# Swapping side chains in a minibinder for PqqD

The target is coenzyme PQQ synthesis protein D (PqqD) from Gammaproteobacteria.

Target sequence: MKPSETLPNPVLLQRLAINESGFIFDPVSGRSFTVNESGLALLHLMMQEMSVTGIIEELADEWDLEPRQAERDLLDFSAELRKAFHG

Starting minibinder: MKSIKFFFLEEISKEELIEAIEENRAFIREMAEAALKNGSVENLRKLHKAYQKFLKGKKGKSSKEAAEEIKKDFEDLFEILKKIREKIIEELQ

Here is the predicted structure of the unmutated complex.
């Protein structure tokens, strides 16, 4: 599985208004969301166009993650993001 | 016992969005800028109405201090509303 094909399109993420409290507004759909602290950190790393491996390494230091479970959780979250923020 | 997702995203209601606006004025600007750049006419209209409702609530306060605070803190919001209206008119032409 190629990491770049599983992560959300950075252009779609860059359109969002995101604040540090985890509120998200998508101006294209008009929908609004909340995200938890770990999800917010993940979003910021995705917006930096980091690889899946790089993201897991950054998050593992902060949240003491088991790498294979973290990868599964990241991919599941990426699917949620693609569903919520499609073009 | 339910498993809690480590990364969690949840869609929120209009009431929760309004609460976020009231508690974080910088987010008002960020939302408006995102909408001006990438928003649809329908979503621009919705955002314009939400901002007008927010401003009407602030102007409904009877205090001189509240009026001066609105002028100072939301000066650029009036410019944002103007830009949103102009964008809506442009898209309808």
């Amino acid at each position: 599985m190629k990491p770049s094909e599983t992560l959300p399109n950075p252009v779609l993420l860059q359109r969002l208004a995101i604040n540090e409290s985890g509120f998200i507004f998508d101006p294209v759909s008009g929908r609004s969301f909340t995200v938890n602290e770990s999800g917010l950190a993940l979003l910021h790393l995705m917006m930096q166009e980091m690889s899946v491996t790089g993201i897991i390494e950054e998050l593992a230091d902060e949240w003491d993650l088991e790498p294979r479970q973290a990868e599964r959780d990241l991919l599941d979250f990426s699917a949620e993001l693609r569903k919520a923020f499609h073009g | 016992m339910k498993s809690i997702k480590f990364f969690f995203l949840e869609e929120i209601s209009k009431e929760e969005l309004i609460e976020a606006i009231e508690e974080n004025r910088a987010f008002i600007r960020e939302m408006a800028e995102a909408a001006l750049k990438n928003g649809s006419v329908e979503n621009l209209r919705k955002l314009h109405k939400a901002y007008q409702k927010f401003l009407k609530g602030k102007k409904g306060k009877s205090s001189k201090e509240a009026a001066e605070e609105i002028k100072k803190d939301f000066e650029d919001l009036f410019e944002i509303l103007k830009k949103i209206r102009e964008k809506i008119i442009e898209e309808l032409q």

All structures and outcomes here are computed rather than measured, with each verdict resting on a prediction model's score for the interface.

## 1. F8P

The binder's loop residue Phe8 packs against the target's Asn36 and forms backbone hydrogen bonds with it. With proline here, the variant ranks far lower than the starting design, which remains the parent. No reliable binding pose emerges. Proline lacks an amide hydrogen and restricts the backbone, so it probably disrupts the pairing with Asn36.

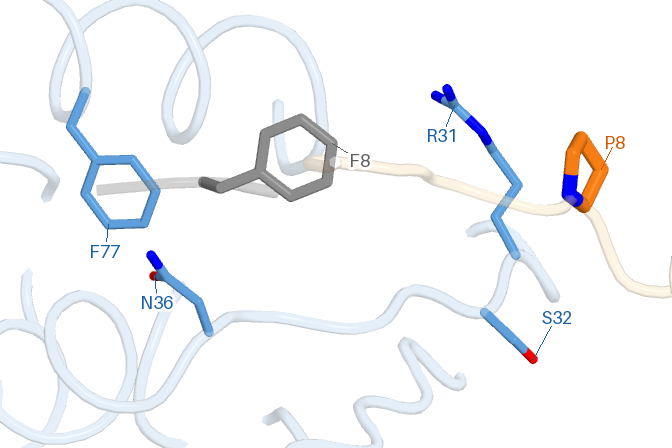
F8P overlaid on the parent's pose near target Asn36, with the old side chain gray, the new one orange and target residues blue. Here and below, any dashes link polar atoms that lie close in one sampled model; a bond that most other predictions lack is treated as absent in the text.

## 2. F6V

In the same binder loop, Phe6 lies against target Ser38, Trp63 and Leu65, while its backbone bonds to Asn36 and Ser38. The valine variant ranks about level with the parent and is not kept. The hydrogen bonds survive, but the packing disappears, and binder Phe7 and Leu9 lose touch with target Leu74 and Phe77, respectively. The backbone seems to matter more here than the ring.

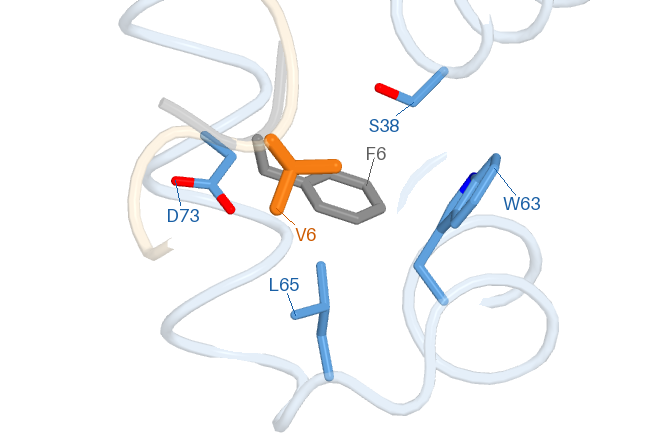
F6V beside target Ser38, Trp63, Leu65 and Asp73.

## 3. I4F/F8V/K46G

Binder Ile4, in a loop, and Lys46, in helix 3, have no steady target contacts, while Phe8 pairs with target Asn36. The triple variant is superior by the score and becomes the parent.

Phe4 and Gly46 make no lasting contact either, Val8 preserves the interactions with Asn36, and binder Ile21 now meets target Phe23. No single swap can take the credit, but position 8 evidently does not need an aromatic ring.

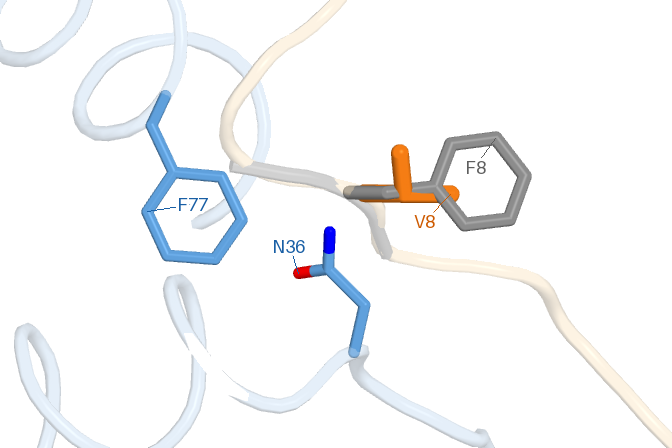
F8V with target Asn36 and Phe77.

## 4. F7E

The binder's loop residue Phe7 nestles among target Ser38, Gly39, Leu42, Leu59, Asp73 and Phe77. Swapping it for glutamate gives a variant that ranks far lower and is discarded. The model cannot place it with confidence. Burying a carboxylate in this largely nonpolar pocket, beside the acidic Asp73, is probably costly.

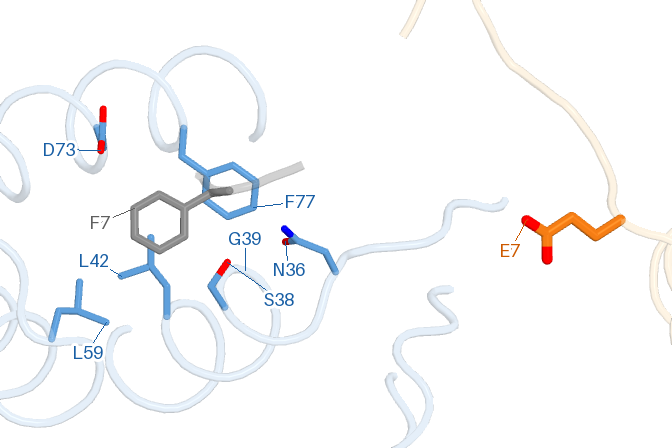
F7E superimposed on the parent's pose among target Leu42, Leu59, Asp73 and Phe77.

## 5. K14H

Lys14, in binder helix 1, only grazes target Phe25, Gly30 and Ser32. Histidine leaves the ranking essentially unchanged, so the parent stays. The new ring rests on Phe25 and hydrogen-bonds to Ser32 and the Gly30 backbone. These bonds may merely replace ones to water, giving little net gain.

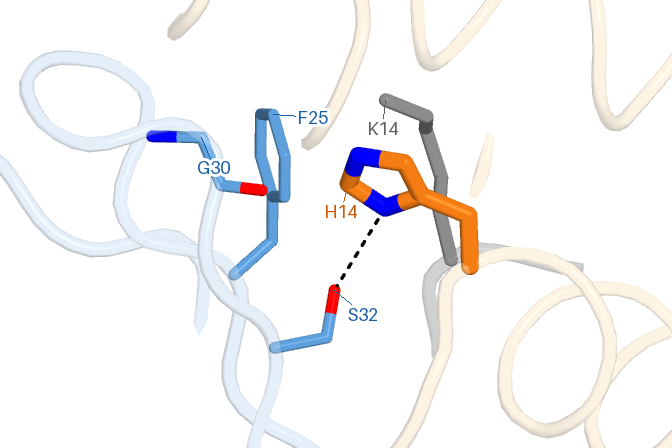
K14H near target Phe25, Gly30 and Ser32.

## 6. N24R

Asn24, in a binder loop, makes only glancing contact with target Asn19. The arginine variant is inferior by the score and is dropped. It has no dependable pose. The long, charged side chain may fit poorly, but the slight original contact does not explain the loss.

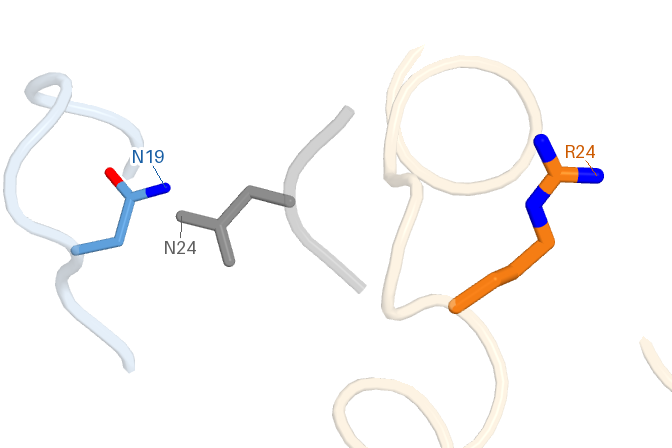
N24R laid onto the parent's pose next to target Asn19.

## 7. N43T

From binder helix 3, Asn43 hydrogen-bonds to the backbone of target Pro27 and Val28 and touches Gly30. With threonine, the variant ranks higher and takes over as the parent.

Thr43 gives up the bond to Val28, retains the one to Pro27, and packs against Phe25, Pro27 and Gly30. Its hydroxyl and methyl groups probably suit a patch that offers both a backbone partner and nonpolar rings.

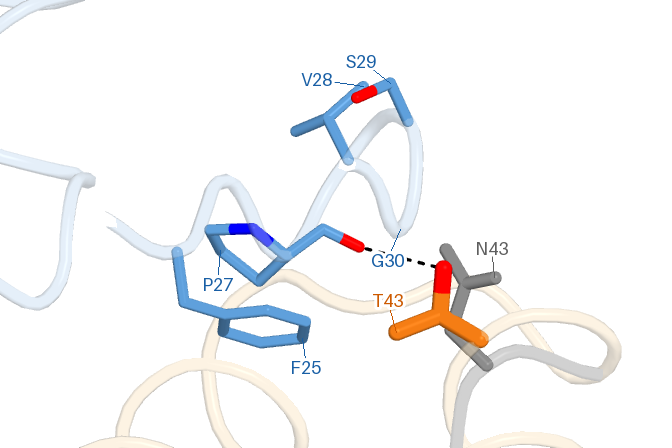
N43T against target Phe25, Pro27, Val28 and Gly30.

## 8. E11I

On the binder's strand, Glu11 forms a salt bridge with target Arg31 and leans on Phe33. Isoleucine ranks lower, and the parent stands.

Ile11 loses Arg31 and merely brushes target Ser32, Phe33 and Ala84, although binder Leu9 gains contact with target Val35 and Leu81. A side chain that branches so near the backbone may be poorly shaped to lie along Arg31 and Phe33.

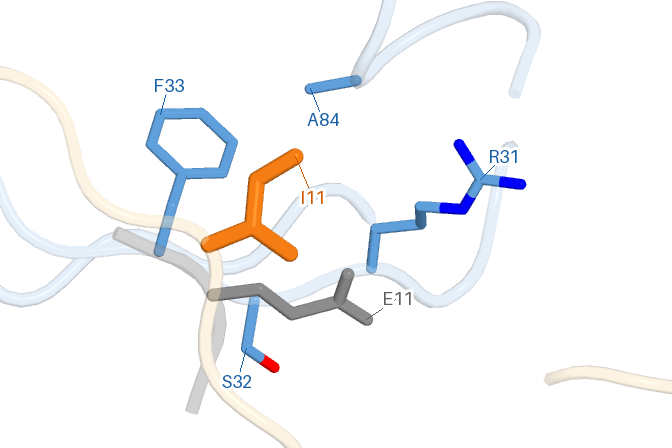
E11I with target Arg31, Ser32, Phe33 and Ala84.

## 9. F27Y

Phe27, in binder helix 2, covers target Ala17, Ile18, Asn19 and Phe23. The tyrosine variant is comparable by the score and is not adopted. It keeps this packing and adds hydrogen bonds to the backbone of target Ala17, Phe23 and Phe25. The cost of stripping water from the hydroxyl may cancel their benefit.

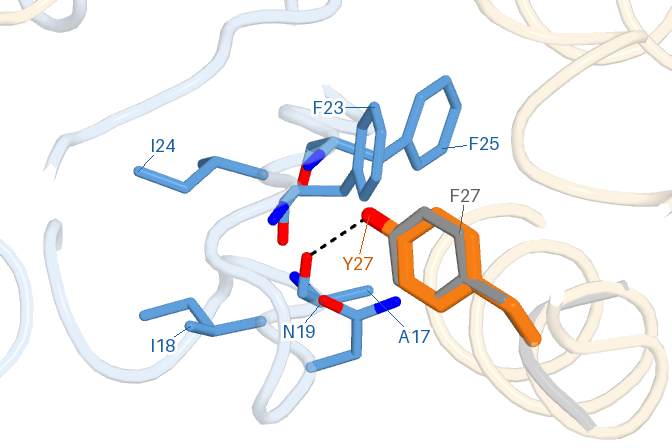
F27Y beside target Ala17, Ile18, Asn19, Phe23 and Phe25.

## 10. E11L

Binder Glu11, still bridging to target Arg31 and touching Phe33, is now swapped for leucine. This variant ranks alongside the parent, which is retained. Leu11 packs against both target residues without any charge. The salt bridge therefore appears replaceable, and isoleucine's problem was more likely its shape.

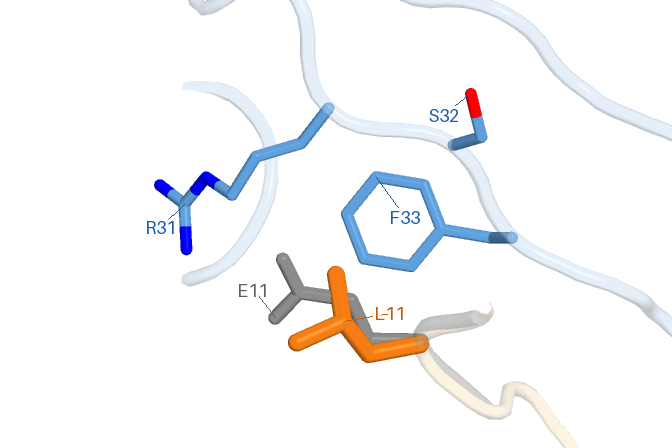
E11L near target Arg31, Ser32 and Phe33.

## 11. F7K

Lysine replaces binder Phe7, which fills the target pocket lined by Leu42, Leu59, Asp73 and Phe77. The variant ranks lower and is set aside.

Lys7 leaves the pocket and only skims target Val35 and Asn36. Binder Phe6 shifts onto target Leu42 and Asp73, losing its backbone hydrogen bonds, while binder Lys5 trades its salt bridge with target Glu80 for a backbone bond to Asn36. Despite Asp73, the pocket seems to disfavor either charge.

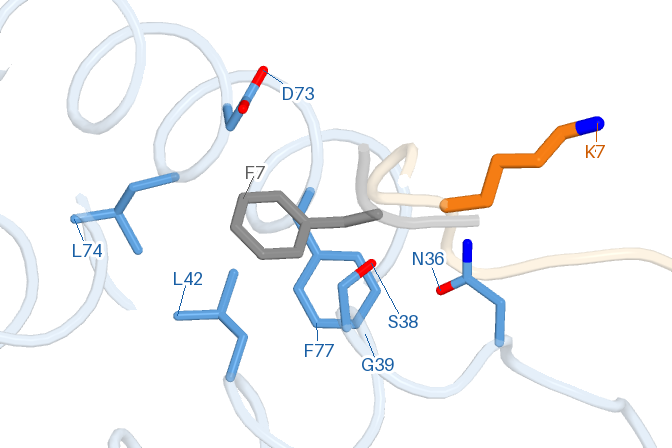
F7K with target Asn36, Leu42, Asp73 and Phe77.

## 12. E11D/E30V/N38V

Binder Glu11 engages target Arg31 and Phe33. In binder helix 2, Glu30 lightly touches target Ala17 and Ile18, and Asn38 rests on Pro27. Together the swaps are inferior by the score, so none is kept.

Asp11 preserves the salt bridge and packing, Val30 settles against Ala17, and Val38 still meets Pro27. These contacts do not account for the decline. Valine's low helix propensity could contribute, but no swap is tested alone.

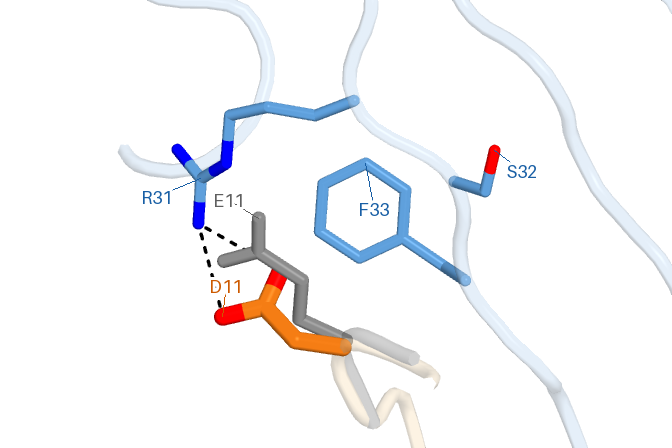
E11D beside target Arg31, Ser32 and Phe33.

## 13. F7L/E10Y/L47W

Binder Phe7 occupies its pocket, Glu10 on the strand pairs backbone to backbone with target Thr34, and Leu47 in helix 3 touches target Phe25. The combination ranks far lower, leaving the parent in place.

Leu7 no longer reaches target Gly39 or Leu59, while binder Phe6 picks up Leu59 and Asp73. Tyr10 keeps the pairing and adds packing on Thr34, and Trp47 still contacts Phe25. An underfilled pocket is a plausible cause, though either added aromatic could also be responsible.

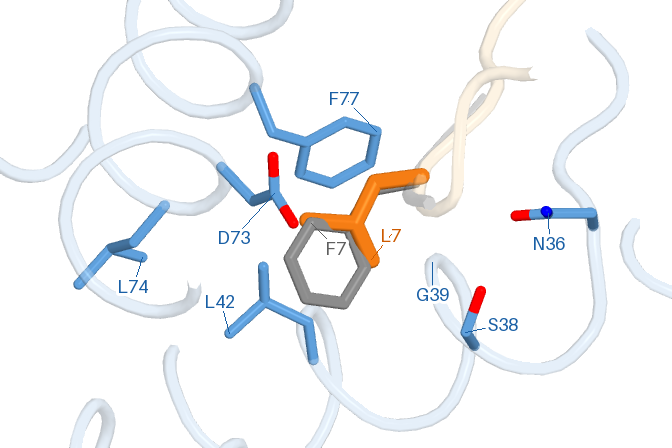
F7L among target Ser38, Gly39, Leu42, Asp73 and Phe77.

## 14. A34W

Ala34, in binder helix 2, sits against target Pro27. The tryptophan variant is far inferior by the score and is rejected. Yet Trp34 touches target Arg15, Leu16, Ala17 and Pro27, and hydrogen-bonds to the backbone of the first two. Accommodating so large a ring may strain a close fit, outweighing the extra contacts.

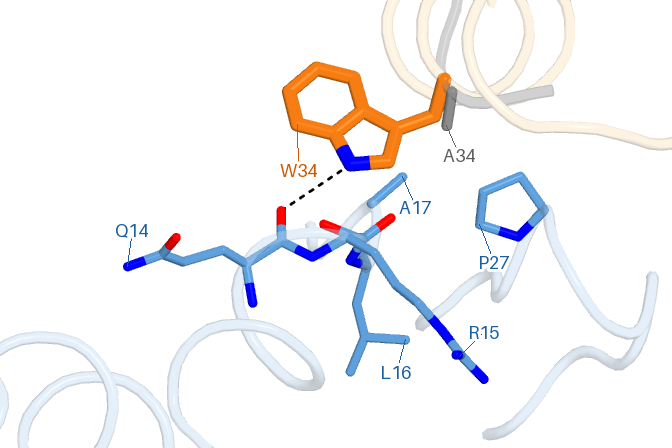
A34W near target Arg15, Leu16, Ala17 and Pro27.

## 15. L9F

The binder's strand residue Leu9 packs against target Phe33 and Phe77. Phenylalanine brings no clear change in rank, and leucine stays. The ring additionally reaches target Ile24, Val35, Glu80, Leu81, Ala84 and Phe85, but binder Lys5 loses its salt bridge to Glu80. The gain and loss may offset each other.

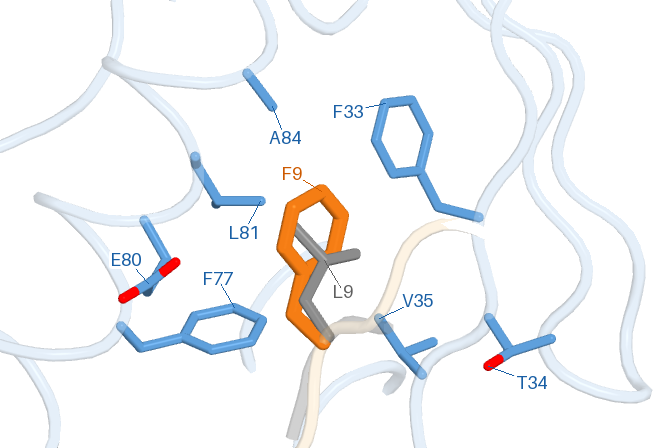
L9F with target Phe33, Val35, Phe77, Glu80, Leu81 and Ala84.

## 16. A50L

Ala50, in binder helix 3, has no persistent contact with the target. The leucine variant ranks higher and becomes the parent. Leu50 does not engage the target either, so interface contacts cannot explain the gain. Better packing within the binder is one possibility.

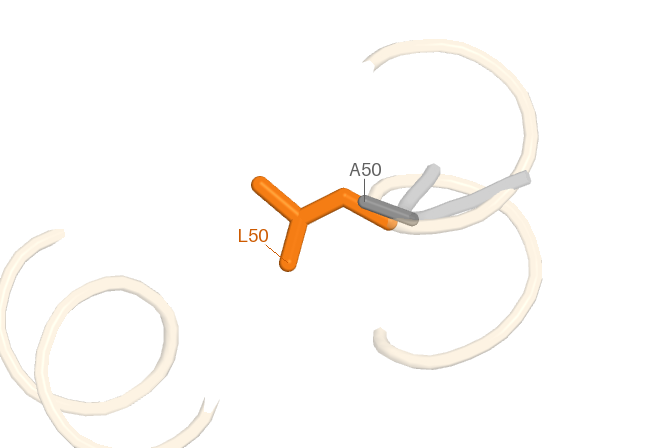
A50L, with no target residue close enough to be drawn.

## The resulting design

The best design overall carries I4F/F8V/N43T/K46G/A50L. It ranks far higher than the starting design, and its interface is predicted with confidence.

Final sequence: MKSFKFFVLEEISKEELIEAIEENRAFIREMAEAALKNGSVETLRGLHKLYQKFLKGKKGKSSKEAAEEIKKDFEDLFEILKKIREKIIEELQ

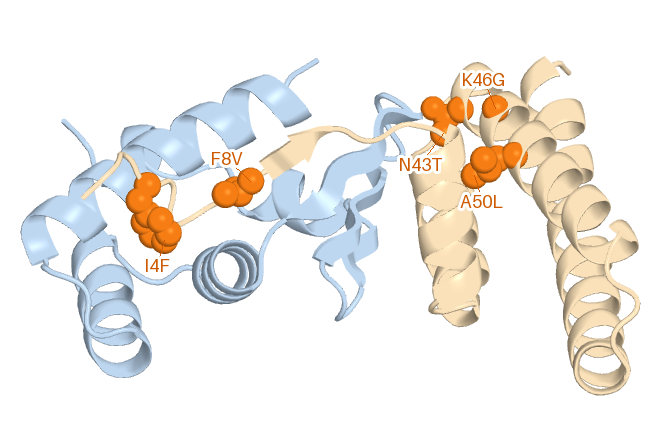
The final complex, with the target pale blue, the binder pale orange and side chains that differ from the start as orange spheres.

## What this target wants from a binder

The predictions favor an extended binder segment whose backbone bonds to target Ser38, Asn36, Thr34 and Ser32 through positions 6, 8, 10 and 12. Valine is tolerated at 6 and 8, but proline at 8 is strongly disfavored. Phenylalanine is the preferred anchor at 7, in the target's Leu42, Leu59 and Phe77 pocket, where charged replacements fare poorly. Position 9 accepts leucine or phenylalanine. Position 11 takes glutamate or leucine against target Arg31 and Phe33, in preference to isoleucine.

The binder's helices cover the target surface from Ala17 to Gly30. Here the predictions favor phenylalanine or tyrosine at binder position 27, alanine over tryptophan at 34, and threonine at 43, with Met31 and Leu47 resting on target Phe25. Arginine at 24 is disfavored, while leucine at 50 helps without a steady target contact. Added contacts alone are a poor guide: the better-ranked designs preserve the backbone pairing and the filled pocket, and fit compact side chains around target Pro27.